User: How can a small helical protein grip a helical surface where leucines and aromatic rings lie among charged side chains? The target is the agglutination protein of Vibrio cholerae, or possibly one domain of it.

Target: MDLTLQQKQFLADHVDSASKTVVSYRKQYQIGQRTLLDLLNTENELFEARKDYLDARYAEQYAKYRVMNASGNLLDALRVDIPQEWTAKVEY

Starting minibinder: SIEEEMEEIADQLADLKELVREAVREQRAAGLDGSPEARERARKTRRNLDSIRATFRRLRAQGGVDEDLIDDILARVDAVEAVLDS

Predicted starting complex, target first:
């Protein structure tokens, strides 16, 4: 849990830092102090940061969904395993 | 929310499309559209577009996210790629 939260905060901080750099480079580009290619490279870095953050957030939500789904499968297995005969011990 | 992050990516793709269009124009006007620097930056952009496309195709297959927003993002990726290849 703490490692996942720490990883999420690191990725969010990276998005924030990259976003601020894009804002700064765009202003510098507008006043002629930064090339368009430098701005493009910075935009690409922000993309990588956003993709990594989204991947981490989705993986967290998907893991939560899988835990809930596995809990439901356990309940179903207990219902199958509690007929009055020995079928509770039969593997599937 | 995940959808809010997806909307940020969609907005950034629109911005990237305009930026790439400007970069292609500048490089072409300067006769540098085949330079090693131009090619390397285009390659990096294309790698990111491919990675985003793969990510959103995976999310669409797994479900639980707004499919209309995914389709919009994939269309925007294609639009940036078309400008990049122009």
């Amino acid at each position: 849990m703490d490692l996942t939260l720490q990883q999420k905060q690191f990725l969010a901080d990276h998005v924030d830092s990259a976003s601020k750099t894009v804002v700064s480079y765009r202003k510098q580009y507008q006043i002629g102090q930064r090339t368009l290619l430098d701005l493009l490279n910075t935009e690409n870095e922000l993309f990588e940061a956003r993709k990594d953050y989204l991947d981490a957030r989705y993986a967290e939500q998907y893991a939560k969904y899988r835990v809930m789904n596995a809990s439901g499968n356990l309940l179903d297995a207990l219902r199958v395993d509690i007929p009055q005969e020995w079928t509770a011990k039969v593997e599937y | 929310s995940i959808e809010e992050e997806m909307e940020e990516i969609a907005d950034q793709l629109a911005d990237l499309k305009e930026l790439v269009r400007e970069a292609v124009r500048e490089q072409r006007a300067a006769g540098l559209d085949g330079s090693p620097e131009a090619r390397e930056r285009a390659r990096k952009t294309r790698r990111n577009l491919d990675s985003i496309r793969a990510t959103f195709r995976r999310l669409r297959a797994q479900g639980g996210v707004d499919e209309d927003l995914i389709d919009d993002i994939l269309a925007r990726v294609d639009a940036v790629e078309a400008v990049l290849d122009s």

Reply: It has to cover greasy patches without stranding charges away from water or a partner. All structures and outcomes here are computed, not measured. Each trial alters the binder and is compared with the best design so far.

User: Are Ala23Arg, Glu26Leu and Val65His together predicted to be beneficial?

Reply: No, they are highly detrimental. Originally, binder Ala23 and Glu26 rest on target Leu36, Glu26 hydrogen-bonds to target Tyr29, and binder Val65 meets target Tyr58. The variant cannot be placed reliably, so the cause remains unclear.

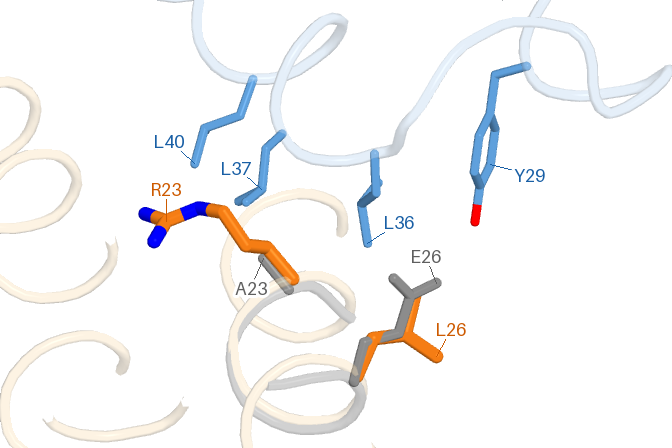
Ala23Arg and Glu26Leu, overlaid on the earlier pose near target Tyr29, Leu36, Leu37 and Leu40, with old side chains gray, new ones orange and target residues blue. The close-ups each come from a single predicted structure, whose polar contacts are dashed; a bond that most other predictions lack is treated as absent in the text.

User: Does Thr55Arg compromise predicted binding?

Reply: Yes, severely. The threonine on helix 2 only grazes target Lys51 and Asp55. Arginine pairs with that aspartate but approaches the positive lysine, and binder Arg58 loses its own salt bridge to the aspartate. Repulsion and crowding probably outweigh the new pairing.

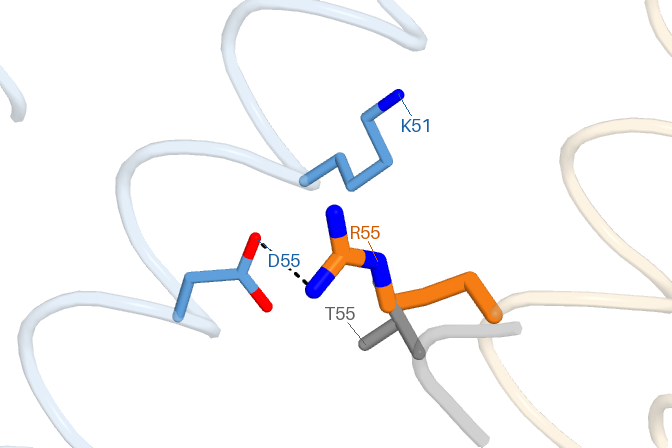
Thr55Arg with target Lys51 and Asp55.

User: Is predicted binding lower or higher after Arg41Ala?

Reply: Higher, so it is kept. The helix 2 arginine lies against target Leu37, which alanine merely brushes. Binder Asn48 gains a hydrogen bond to target Asn44, while binder Gln62 loses one to target Tyr58. Removing a bulky charge beside a leucine may let the helix settle.

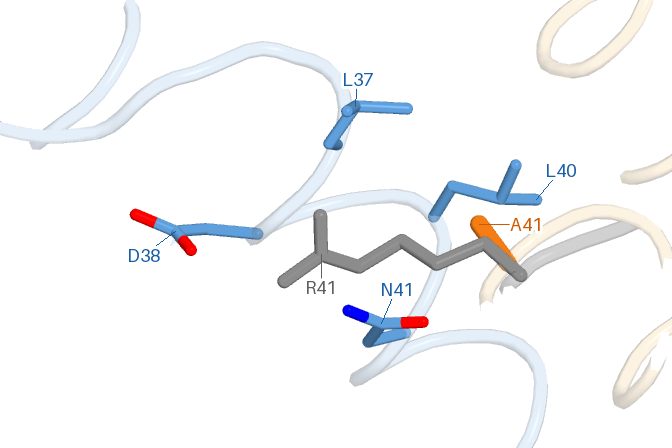
Arg41Ala with target Leu37, Asp38, Leu40 and Asn41.

User: Is Leu13Asn expected to help?

Reply: No, it is detrimental. Both side chains reach from helix 1 to target Phe47, but a polar amide is probably a poorer partner for that ring.

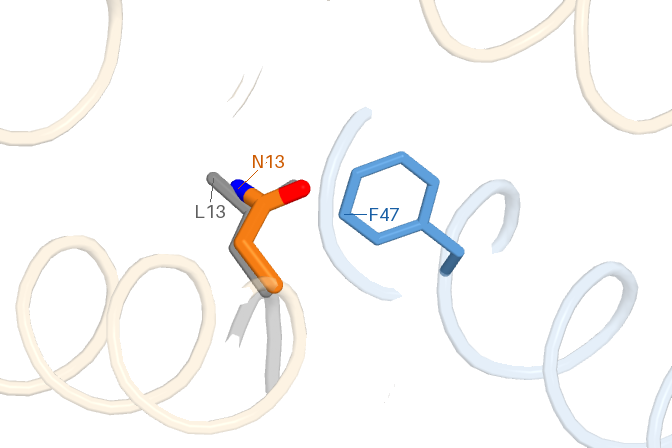
Leu13Asn with target Phe47.

User: Do Ile9Glu, Leu16Tyr and Glu26Ile compromise modelled binding?

Reply: Yes, greatly. Binder position 9 trades packing on target Arg50 and Leu54 for a salt bridge to Arg50. The tyrosine hydrogen-bonds to target Asn44, and the new isoleucine scarcely reaches target Leu36. The binder shifts and its Gln12 loses its hydrogen bonds to target Glu43. No substitution can be blamed individually.

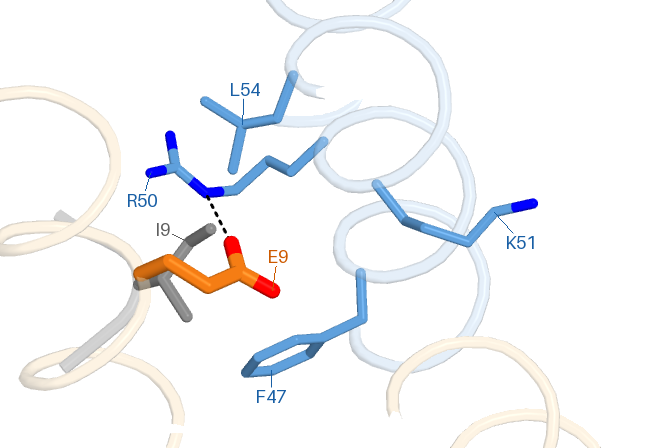
Ile9Glu with target Phe47, Arg50, Lys51 and Leu54.

User: Is computed binding lower or higher after Gln12Trp, Lys44Leu and Thr45Trp?

Reply: Much lower. Binder position 12 keeps a hydrogen bond to target Glu43 but loses the one to its backbone, along with contact with target Leu46. Binder positions 44 and 45 both leave target Asn44, breaking the threonine's hydrogen bond. Together, the greasier side chains seem to disrupt a polar network.

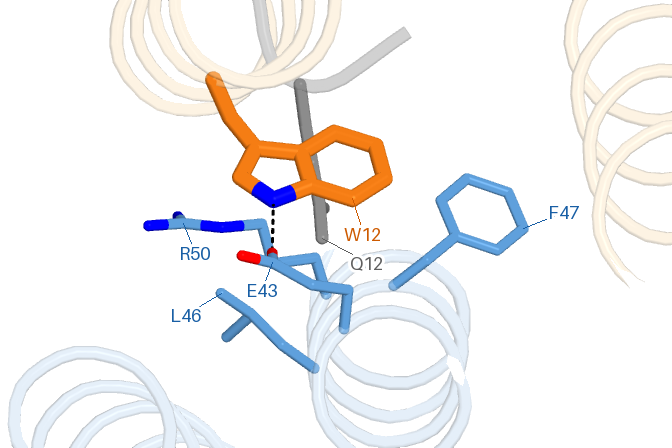
Gln12Trp with target Glu43, Leu46, Phe47 and Arg50.

User: Can Ala23Leu be regarded as beneficial in the predictions?

Reply: Yes, and it carries forward. Both residues touch target Leu36 from helix 1, and leucine plausibly covers more of that nonpolar surface.

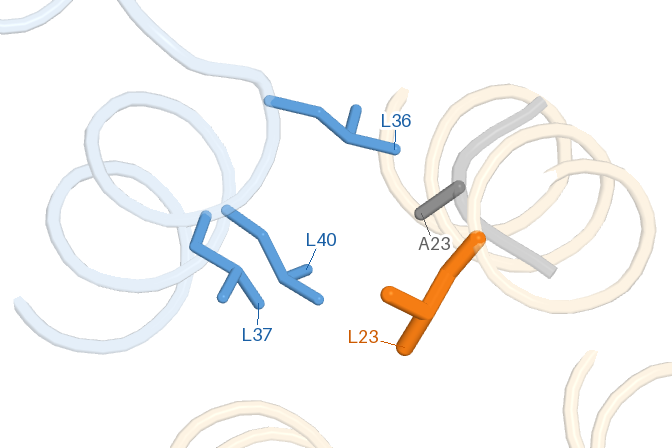
Ala23Leu with target Leu36, Leu37 and Leu40.

User: Does Ile9Pro compromise predicted binding?

Reply: Yes, it does. Isoleucine spans target Phe47, Arg50 and Leu54, whereas proline misses Leu54. Proline also lacks a backbone hydrogen-bond donor, which may strain helix 1.

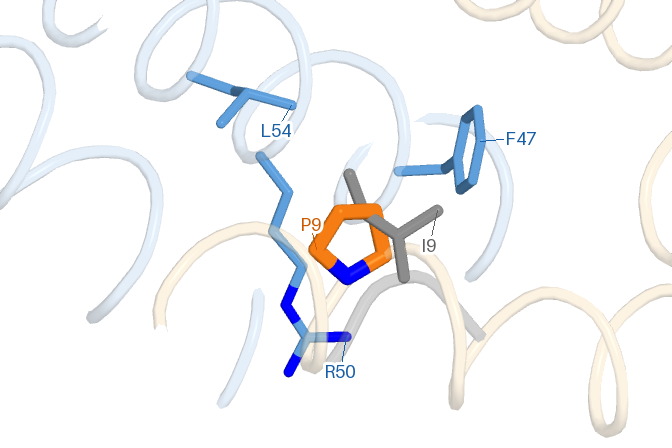
Ile9Pro with target Phe47, Arg50 and Leu54.

User: Is modelled binding lower or higher after Asp15Lys?

Reply: Essentially the same, so the aspartate stays. It forms a salt bridge with target Arg26 but sits near negative target Glu43, while lysine lies against the like-charged Arg26. Neither charge seems ideal between those opposite neighbours.

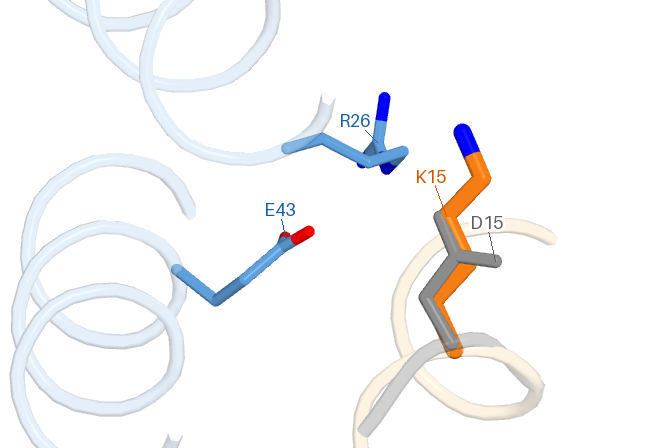
Asp15Lys with target Arg26 and Glu43.

User: Are Met6Leu, Glu22Ser and Asn48Asp predicted to help?

Reply: No, they are very detrimental. Binder positions 6 and 22 still touch target Leu54 and Leu36, respectively. Position 48 loses its hydrogen bonds to target Asn44 and puts a negative charge beside target Glu48. That is the likeliest culprit, though it is not tested alone.

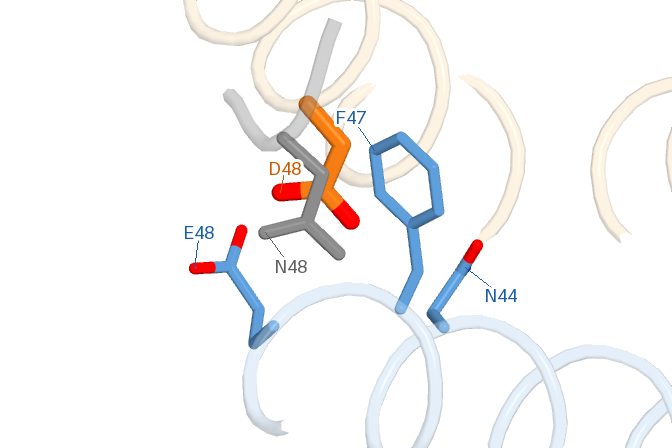
Asn48Asp with target Asn44, Phe47 and Glu48.

User: Does Arg58His compromise computed binding?

Reply: No, it matches the best design so far and is not adopted. The arginine's salt bridge to target Asp55 disappears, and histidine finds no lasting contact. The bridge thus seems dispensable, and its loss is unlikely to explain Thr55Arg by itself.

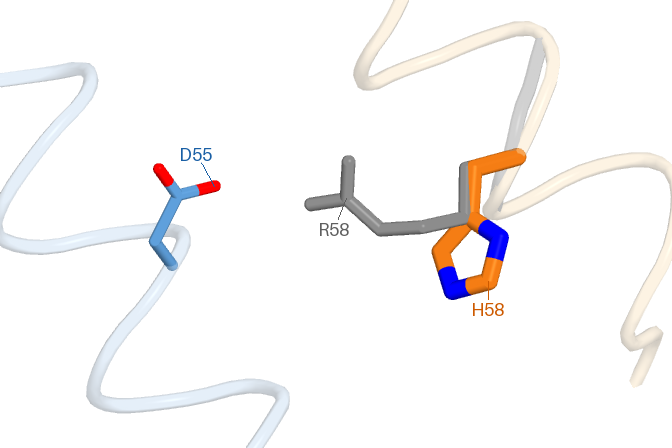
Arg58His with target Asp55.

User: Is predicted binding lower or higher after Gln12Lys?

Reply: Lower. Glutamine hydrogen-bonds to both the side chain and backbone of target Glu43 and rests on target Leu46 and Phe47. Lysine makes a salt bridge to Glu43 but loses the backbone bond and Leu46, suggesting that fit matters more than charge here.

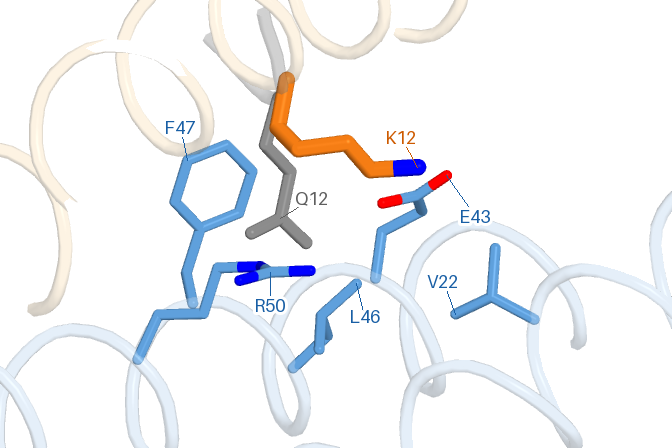
Gln12Lys with target Glu43, Leu46, Phe47 and Arg50.

User: Is Ile9Ser expected to be beneficial?

Reply: No, it is strongly detrimental. Serine hardly reaches target Phe47, Arg50 or Leu54, all of which isoleucine covers. With the proline and glutamate variants, this suggests a need for nonpolar bulk.

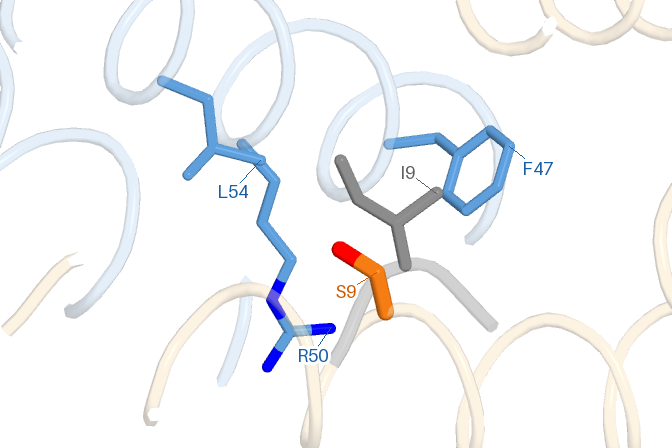
Ile9Ser with target Phe47, Arg50 and Leu54.

User: Do Glu5Asp, Glu22Leu and Ala38Phe compromise modelled binding?

Reply: No, they make little difference and are dropped. Aspartate preserves the glutamate's contact with target Tyr53 and salt bridge to target Arg57. The leucine and phenylalanine only skim target Leu36 and Leu37, respectively, so their greasy surface apparently goes unused.

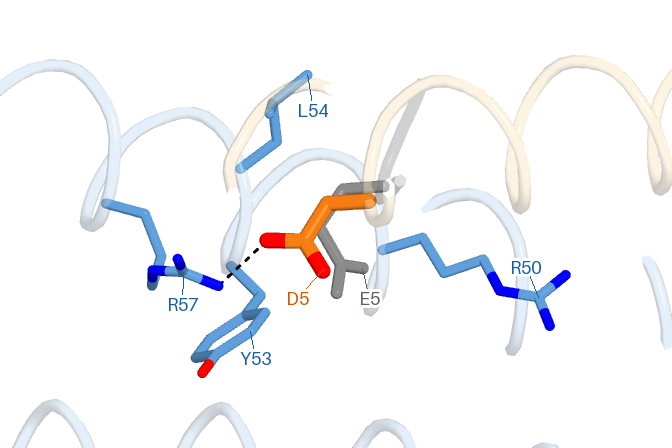
Glu5Asp with target Arg50, Tyr53, Leu54 and Arg57.

User: Is computed binding lower or higher after Glu22Ala?

Reply: Neither, and the glutamate stays. Alanine still touches target Leu36, so the acid group seems to contribute little.

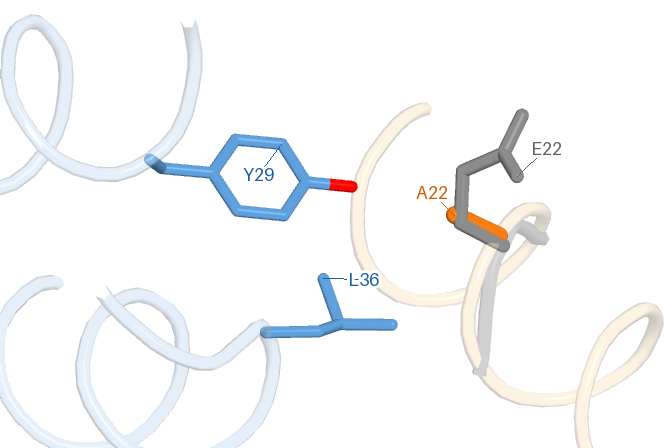
Glu22Ala with target Tyr29 and Leu36.

User: Is Ser51Gln predicted to help?

Reply: No, it is inconsequential and is left out. Either side chain lies against target Lys51, and the longer one finds no new hydrogen bond.

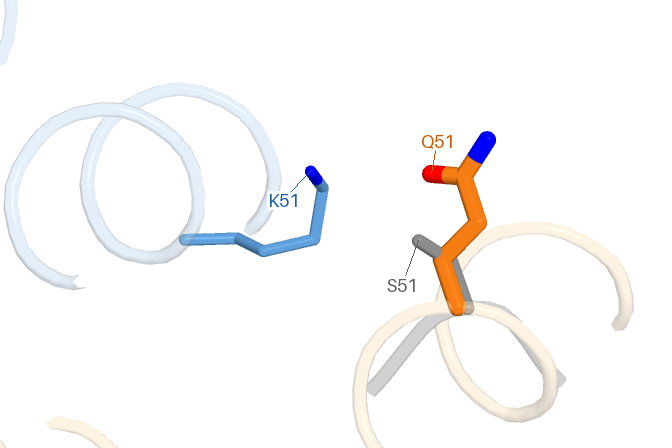
Ser51Gln with target Lys51.

User: Does Ser1Ala compromise predicted binding?

Reply: No, it is about equal, so serine remains. At the binder's tip, either residue makes only glancing contact with target Arg57.

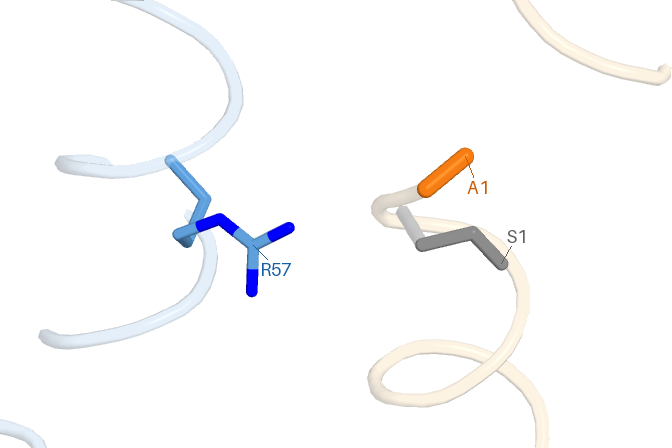
Ser1Ala with target Arg57.

User: Is modelled binding lower or higher after Thr55Ser, Leu59Tyr and Val77Ala?

Reply: Higher, and all three are kept. Serine hydrogen-bonds to target Asp55, which threonine only grazed. Tyrosine retains leucine's contact with target Tyr58, adds target Leu54 and also hydrogen-bonds to that aspartate. Binder position 77, on helix 3, has no stable target contact either way. The hydroxyls plausibly satisfy the aspartate without repelling target Lys51, but the credit belongs to the set.

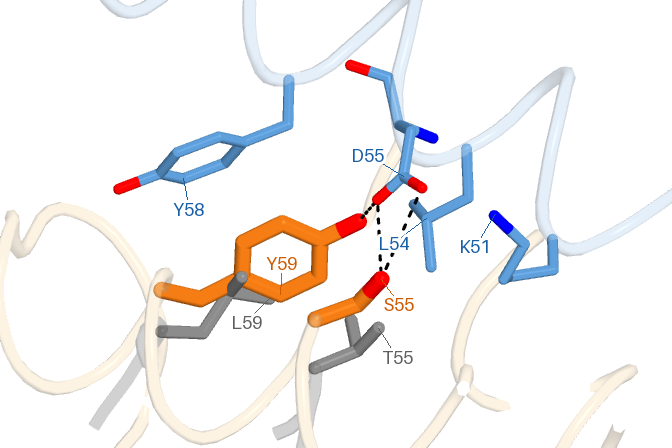
Leu59Tyr and Thr55Ser with target Lys51, Leu54, Asp55 and Tyr58.

User: Is Gln12His expected to be beneficial?

Reply: No, it is inconsequential, and glutamine stays. Histidine keeps both hydrogen bonds to target Glu43 and the packing on target Leu46 and Phe47, adding a bond to target Arg50. Unlike lysine and tryptophan, it preserves the whole arrangement, which may explain why it is tolerated.

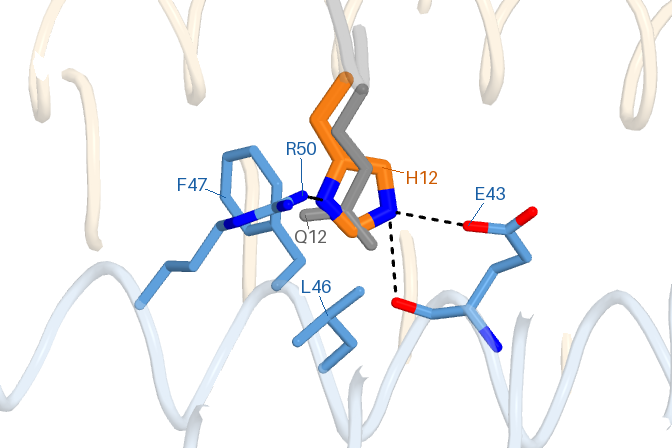
Gln12His with target Glu43, Leu46, Phe47 and Arg50.

User: Which design is best overall?

Reply: The one carrying Arg41Ala, Ala23Leu, Thr55Ser, Leu59Tyr and Val77Ala. It is predicted to bind far better than the start, with a confidently modelled interface.

Final design: SIEEEMEEIADQLADLKELVRELVREQRAAGLDGSPEAREAARKTRRNLDSIRASFRRYRAQGGVDEDLIDDILARADAVEAVLDS

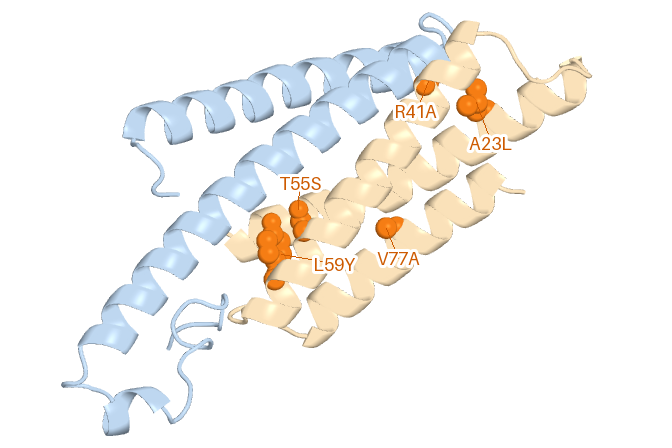
The final complex, with the target pale blue, the binder pale orange and side chains that differ from the start as orange spheres.

User: What does this target want from a binder?

Reply: The predictions favor nonpolar side chains along helix 1: binder Ile9 across target Phe47 and Leu54, binder Leu13 on target Phe47, and binder Leu23 on target Leu36. On helix 2, they prefer a small alanine to arginine at position 41.

They also favor well-placed neutral hydrogen bonds: glutamine or histidine at binder position 12 for target Glu43 and, judging from combined substitutions, binder Thr45 and Asn48 for target Asn44 and binder Ser55 and Tyr59 for target Asp55. Binder positions 1, 15, 22, 51 and 58 tolerate the single substitutions tried.

The predictions argue against serine or proline at binder position 9, asparagine at 13, lysine at 12, arginine at 55 and probably an acid at 48. A new salt bridge appears a poor trade when it costs packing or a backbone hydrogen bond, or brings like charges together.